Mutating an antibody Fv against a Streptomyces acyl carrier protein

The binder covers a largely helical surface of this acyl carrier protein, where charged and polar side chains mix with small hydrophobic ones, along with the neighbouring loops.

Target sequence: MFRRNKIESKNESNGESASEAGPVTEEAIRGWMVDYLQNKLSVDPSQVDTTRSFEDYGLDSRAGIQMCGKLEKFVELRLSPALLYEHSSIDAVATHLGQRLSEESSH

Starting Fv: VH: QITLKESGPTLVKPTQTLTLTCTVSGFSLTLHNVHWIRQPPGKALEWLGVIKVYGPNAYNAAFMSRLTITKDNSKNQVVLTMNNMDPVDTATYYCARQNSKSGAAAYWGQGTLVTVSS VL: DIQMTQSPSSLSASVGDRVTITCKASQDIDDELAWYQQKPGKAPKLLIYDASSRDTGVPDRFSGSGYGTDFTFTISSLQPEDIATYFCQQYDSLPYTFGQGTKLEIK

Predicted starting complex, target first:
Amino acid sequence: MFRRNKIESKNESNGESASEAGPVTEEAIRGWMVDYLQNKLSVDPSQVDTTRSFEDYGLDSRAGIQMCGKLEKFVELRLSPALLYEHSSIDAVATHLGQRLSEESSH
Amino acid sequence: QITLKESGPTLVKPTQTLTLTCTVSGFSLTLHNVHWIRQPPGKALEWLGVIKVYGPNAYNAAFMSRLTITKDNSKNQVVLTMNNMDPVDTATYYCARQNSKSGAAAYWGQGTLVTVSS
Amino acid sequence: DIQMTQSPSSLSASVGDRVTITCKASQDIDDELAWYQQKPGKAPKLLIYDASSRDTGVPDRFSGSGYGTDFTFTISSLQPEDIATYFCQQYDSLPYTFGQGTKLEIK
């Protein structure tokens, strides 16, 4: 599980290293959610599919609220309790939040 | 059979760049995260970083300014590059595959001792 | 960073004894804790993950328990081949951190 303030990350692009800690990106959110599935929900790496719905993973409402609460701390944004209903896959959430964070950083 | 093996120089002079290659077999780098971990002689293990299937690499902030991890999925290789080596960086360096169901490191290479001295 | 404090730092026991090692995390890590065995000149070997789950092929005499900040590793009946250093590791948040180790000797 990543914490933005304690962990710096680099973007990977065909052997190039990314710069130090910057805004949380779509790719960082995707990675965080995959890590959550593997570490907290014990999802096997071979079963990870970022287009697959949270319902298909068997994520119930309680687990979803818990994940959203931890994700809220990672992205440092207030998140709707309905987030995983409105954006039902890892890709959908990551794209949505990535766009939202990009728009906020432009201010 | 899942194996990882670290290879590279065993002696490095201060200020030089260390490059270590982890060659893996029995699993795909497109499915599994690989970590680099080191152990100074007689001391605790230190986590250096991870190259992930999803998301950007993550590095221990203490080393991030001089540490880069890359991979080539087709060659089954993960490469650690660490600039500006110092005698305090003398350690056994390990690559390890993450467990399928947790963040624990289930499969370790044998390790390679890297000595940094004049 | 999450500090992992092991106790004791060294331990001497007889074959057949019950051995207990503890690990305390500086903050709540749920059950995201592993125990490793390391023999001289060898890489660590994973014994326990998620605080209490034995890795494949690990003998029944090895067990773990705990949740939150306080964790216990037990060898129910010490065998001669159990001479090693034992480490805990948290993987709740990056950077992953390790305990300083407990050196186990057989008298």

Numbering runs sequentially along each chain, not by an antibody scheme. Binder residues are marked VH or VL, and all others belong to the target. Every structure and binding outcome here is computed rather than measured. Each design adds one mutation to the template, meaning the best design so far, and is compared with it.

VH Tyr54, in CDR-H2, rests against target Arg30, Val34, Val48 and Thr50. What happens with glutamate in its place?

Result: The design comes out far behind in the prediction and cannot be placed reliably on the target. A short, charged side chain is probably a poor substitute for an aromatic ring lying against two valines.

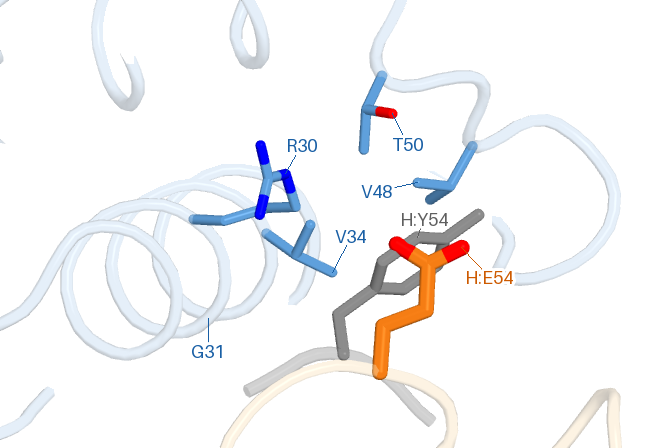
Glutamate (orange) in place of VH Tyr54 (gray), overlaid on the template's pose, with target Arg30, Val34, Val48 and Thr50 (blue). Each close-up shows one of several predicted models, with close polar atoms joined by dashes; the text counts only contacts that most of the models share.

VH Leu31, in CDR-H1, only grazes target Pro45 and Ser46. How does isoleucine fare in its place?

Result: The mutation is predicted to be beneficial, and this design becomes the template. Isoleucine settles against both residues, perhaps because branching nearer the backbone puts its bulk closer to the proline ring. Elsewhere, VL Tyr96 gains a hydrogen bond to Asn39, while contacts with Phe2 and Lys10 are lost.

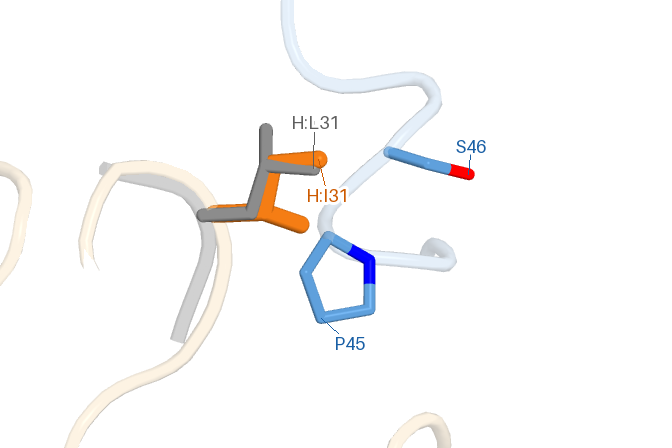
Isoleucine in place of VH Leu31, with target Pro45 and Ser46.

VH Ser100, in CDR-H3, lightly contacts target Val43, Asp44 and Pro45. What does methionine do in its place?

Result: It is predicted to be strongly deleterious, leaving no dependable binding arrangement. The space around the serine may be too tight for a long side chain.

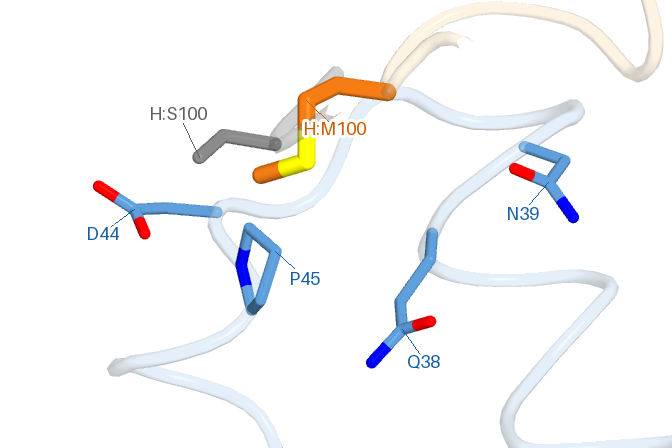
Methionine in place of VH Ser100, with target Gln38, Asn39, Asp44 and Pro45.

What about histidine in place of VL Asp50, a CDR-L2 residue that just reaches target Asn39 and Ser42?

Result: This design comes out ahead in the prediction and becomes the template, keeping VH Ile31. Histidine hydrogen-bonds to the backbone of Asn39, and the binder shifts. VL Tyr91 now leans on Asn39, VL Glu32 forms a salt bridge with Lys40, and VL Asp92 switches its salt bridge from Lys40 to Lys70. Unlike aspartate, histidine can donate a hydrogen bond, which may encourage this arrangement.

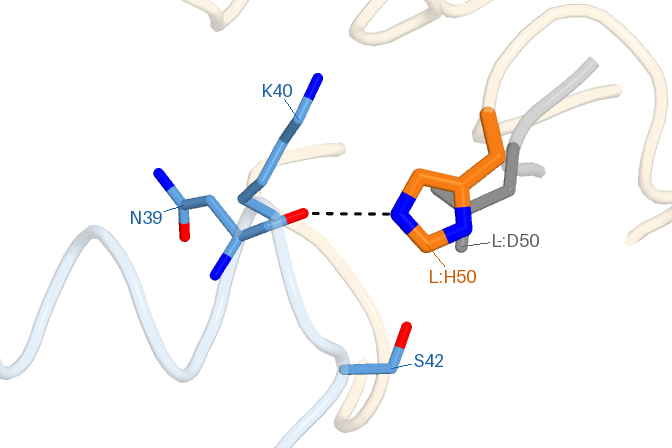
Histidine in place of VL Asp50, with target Asn39, Lys40 and Ser42.

VH Ser100 now skims the target from Ser42 to Pro45. How does asparagine do in its place?

Result: The prediction puts it far behind, with no trustworthy pose. Asparagine is polar and methionine hydrophobic, yet both fare badly, suggesting that size is the problem.

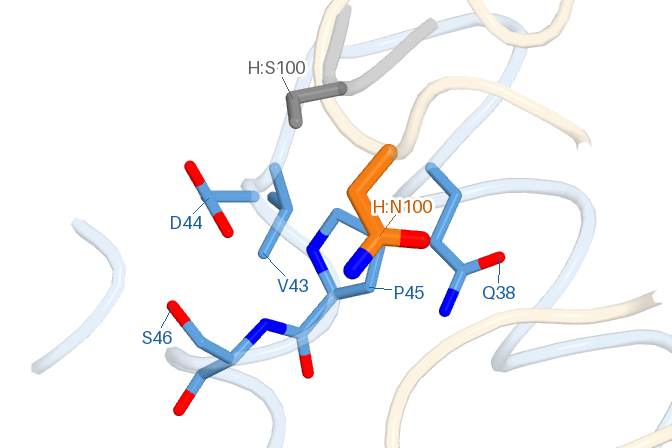
Asparagine in place of VH Ser100, overlaid on the template's pose, with target Val43, Asp44 and Pro45.

VL Asp30, in CDR-L1, forms salt bridges with target Lys40 and Lys70. What follows from serine in its place?

Result: The mutation is predicted to be deleterious. The binder moves, and serine hydrogen-bonds to Lys40. A neutral hydroxyl probably cannot make up for a negative charge shared between two lysines.

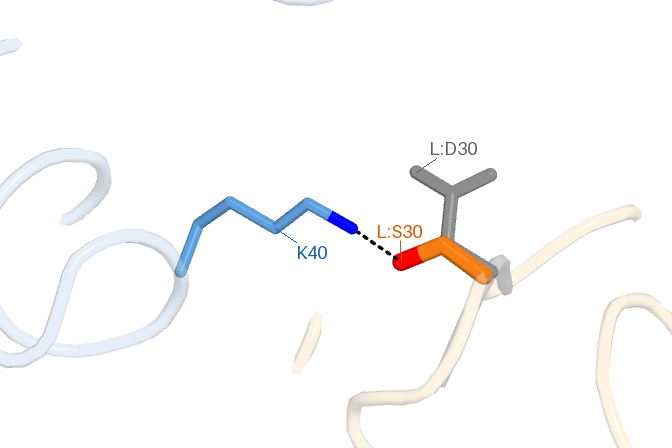
Serine in place of VL Asp30, with target Lys40 and the template overlaid on the new pose.

VH Asn33, in CDR-H1, makes faint contact with target Asp35 and Gln38. What if aspartate takes its place?

Result: The design comes out far behind in the prediction. The new carboxylate lies near Asp35, so repulsion between like charges is the likely cause. The binder repositions, gaining contacts with Glu8 and Lys10 but losing one with Ser19, as well as the salt bridge from VL Asp92 to Lys70.

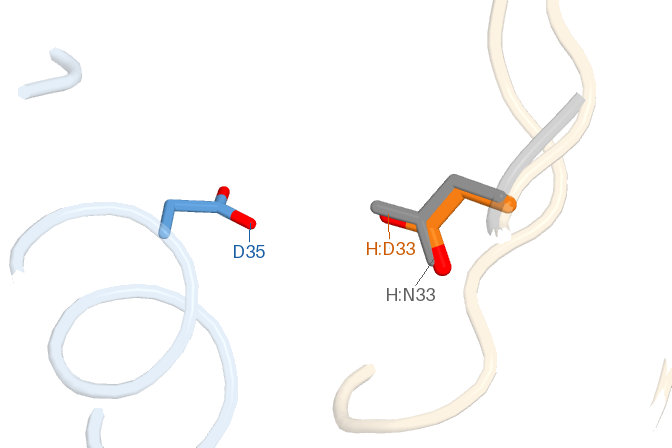
Aspartate in place of VH Asn33, with target Asp35 and the template overlaid on the new pose.

VH Tyr59, in CDR-H2, shares a backbone-to-backbone hydrogen bond with target Ser19. What is the effect of threonine in its place?

Result: The predicted effect is deleterious. In an altered pose, threonine hydrogen-bonds to Glu8 instead, and framework residue VH Met64 leaves Ser19. Since the original bond uses only backbone atoms, tyrosine may help indirectly by positioning this stretch.

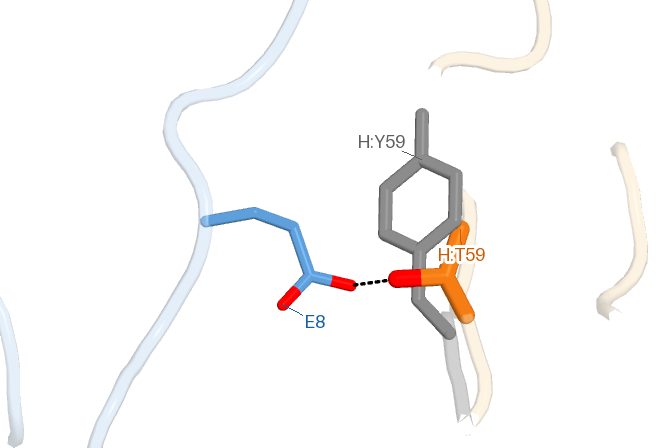
Threonine in place of VH Tyr59, with target Glu8 and the template overlaid on the new pose.

What comes of glutamate in place of VL Asp31, a CDR-L1 residue that brushes target Lys40?

Result: It is predicted to be neutral, so the template stays. Glutamate also only brushes Lys40, and VL Tyr91 loses its contact with Asn39. A longer acid seems to add nothing here.

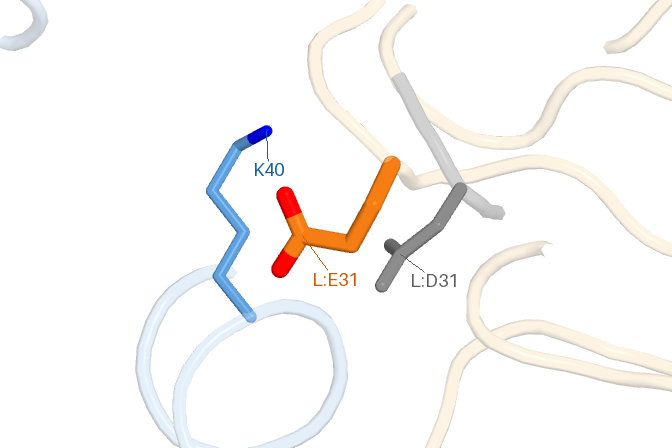
Glutamate in place of VL Asp31, with target Lys40.

VH Lys101, in CDR-H3, makes a backbone hydrogen bond to target Ser42. How does threonine in its place compare?

Result: The design comes out level in the prediction and is not carried forward. The bond survives a shift in pose, and threonine also nestles against Ser42. A main-chain bond plausibly tolerates either side chain.

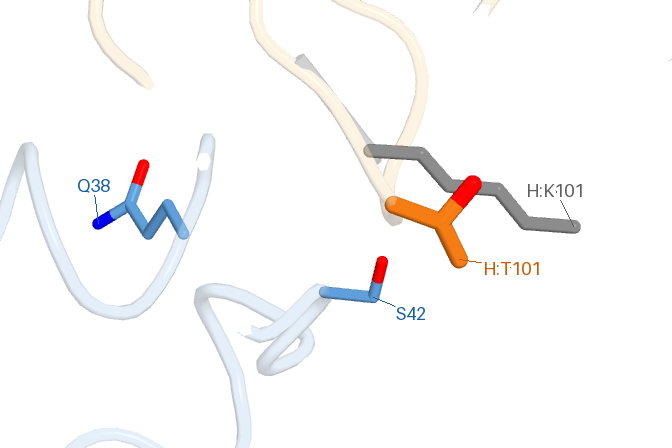
Threonine in place of VH Lys101, with target Gln38 and Ser42.

VL Leu94, in CDR-L3, has a glancing contact with target Ala18. What happens with histidine in its place?

Result: The mutation is predicted to be neutral and is not kept. The binder shifts, histidine just reaches Asp35, and VH Met64 parts from Ser19. Neither side chain at this position appears to contribute much.

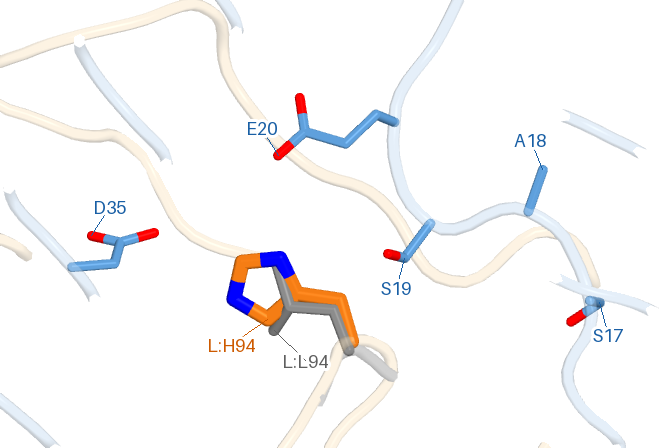
Histidine in place of VL Leu94, with target Ser17 to Glu20 and Asp35.

And isoleucine in place of VL Leu94, at the same light contact with Ala18?

Result: This too comes out level in the prediction, leaving the template unchanged. Isoleucine grazes Asn5 and Lys6 in a shifted pose. Elsewhere, contacts form with Glu8, Lys10 and Ser42, and one with Ser19 disappears. The changing partners suggest that the target's N-terminal stretch is loosely placed.

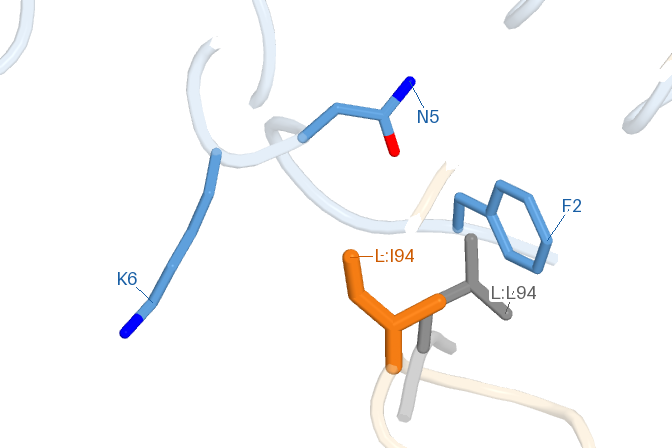
Isoleucine in place of VL Leu94, with target Phe2, Asn5 and Lys6 and the template overlaid on the new pose.

VH Tyr54 still lies against target Arg30, Val34, Val48 and Thr50. How does methionine fare in its place?

Result: It comes out behind in the prediction. Methionine contacts Arg30, Gly31 and Thr50 but no longer covers the valines. The shifted binder gains contacts with Asp35, Gln38 and Asn39, but loses one with Ser19 and the salt bridges from VH Lys52 to Asp35 and VL Asp30 to Lys40. A flexible hydrophobic chain seems to replace the broad ring only partly.

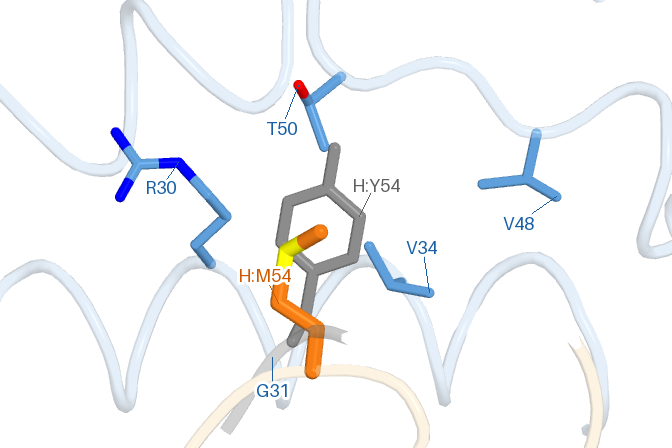
Methionine in place of VH Tyr54, with target Arg30, Gly31, Val34, Val48 and Thr50.

What does glutamate in place of VH Tyr54 do at that same patch, now that the template carries VH Ile31 and VL His50?

Result: Again it is predicted to be strongly deleterious, and no reliable pose emerges. Losing the ring and bringing a charge to the valines probably remains costly in this background.

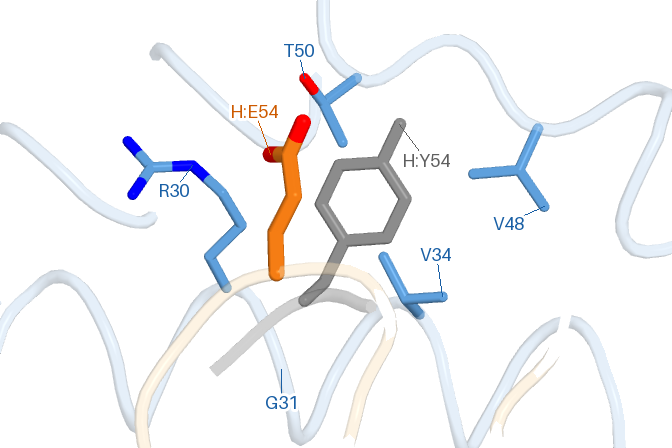
Glutamate in place of VH Tyr54, overlaid on the template's pose, with target Arg30, Val34, Val48 and Thr50.

VH Gly55, in CDR-H2, sits just within reach of target Glu27 and Gly31. What if asparagine stands in its place?

Result: The design falls far behind in the prediction, and its placement is uncertain. With no dependable contacts to inspect, the cause is unclear. A side chain may crowd the target helix, or the loop may need glycine's backbone freedom.

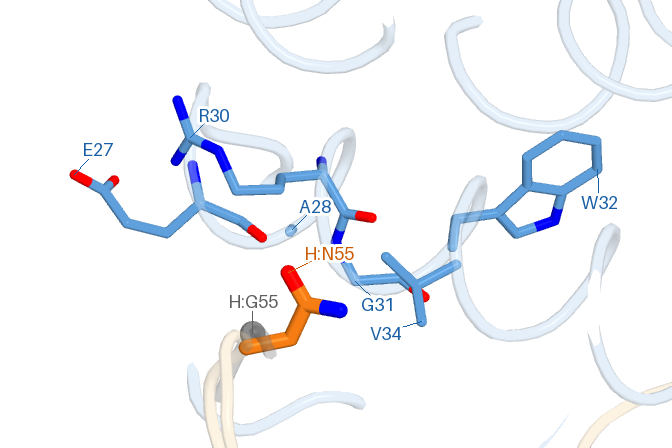
Asparagine in place of VH Gly55, overlaid on the template's pose, with target Glu27, Ala28, Arg30 and Gly31.

The best design carries isoleucine in place of VH Leu31 and histidine in place of VL Asp50, and comes out far ahead of the starting Fv in the prediction. Its interface is modelled with confidence.

Final Fv: VH: QITLKESGPTLVKPTQTLTLTCTVSGFSLTIHNVHWIRQPPGKALEWLGVIKVYGPNAYNAAFMSRLTITKDNSKNQVVLTMNNMDPVDTATYYCARQNSKSGAAAYWGQGTLVTVSS VL: DIQMTQSPSSLSASVGDRVTITCKASQDIDDELAWYQQKPGKAPKLLIYHASSRDTGVPDRFSGSGYGTDFTFTISSLQPEDIATYFCQQYDSLPYTFGQGTKLEIK

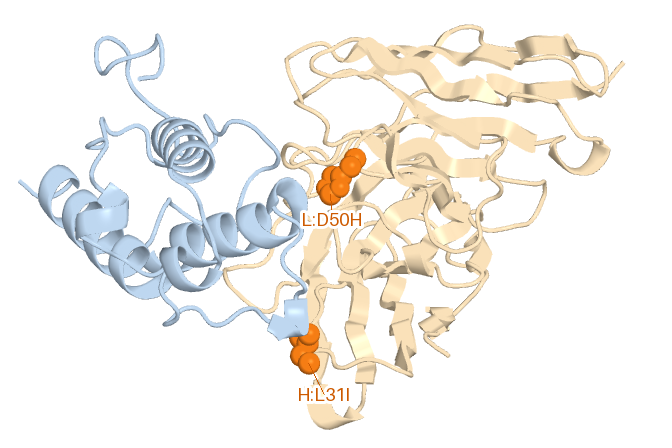
The final complex, with the target pale blue, the binder pale orange, and the VH Ile31 and VL His50 side chains as orange spheres.

What does this target want from a binder? The predictions favor an aromatic ring, VH Tyr54, over Arg30, Val34, Val48 and Thr50, and a branched hydrophobic side chain, VH Ile31, against Pro45 and Ser46. Around Asn39 they favor hydrogen-bonding partners: VL His50, joined in the model by VL Tyr96 and VH Gln98. They also favor complementary charges, with VL Asp30, VL Glu32 and VL Asp92 facing the Lys40 and Lys70 pair and VH Lys52 facing Asp35, though only VL Asp30 among these is tested directly.

The predictions argue against enlarging VH Gly55 or VH Ser100, placing an acid at VH position 33 or 54, removing the charge of VL Asp30, and trading VH Tyr54 for methionine or VH Tyr59 for threonine. VL Asp31, VL Leu94 and VH Lys101 tolerate the replacements tried. Light contact alone is a poor guide to which positions are free to change, since the predictions favor keeping small residues where the VH loops approach the target.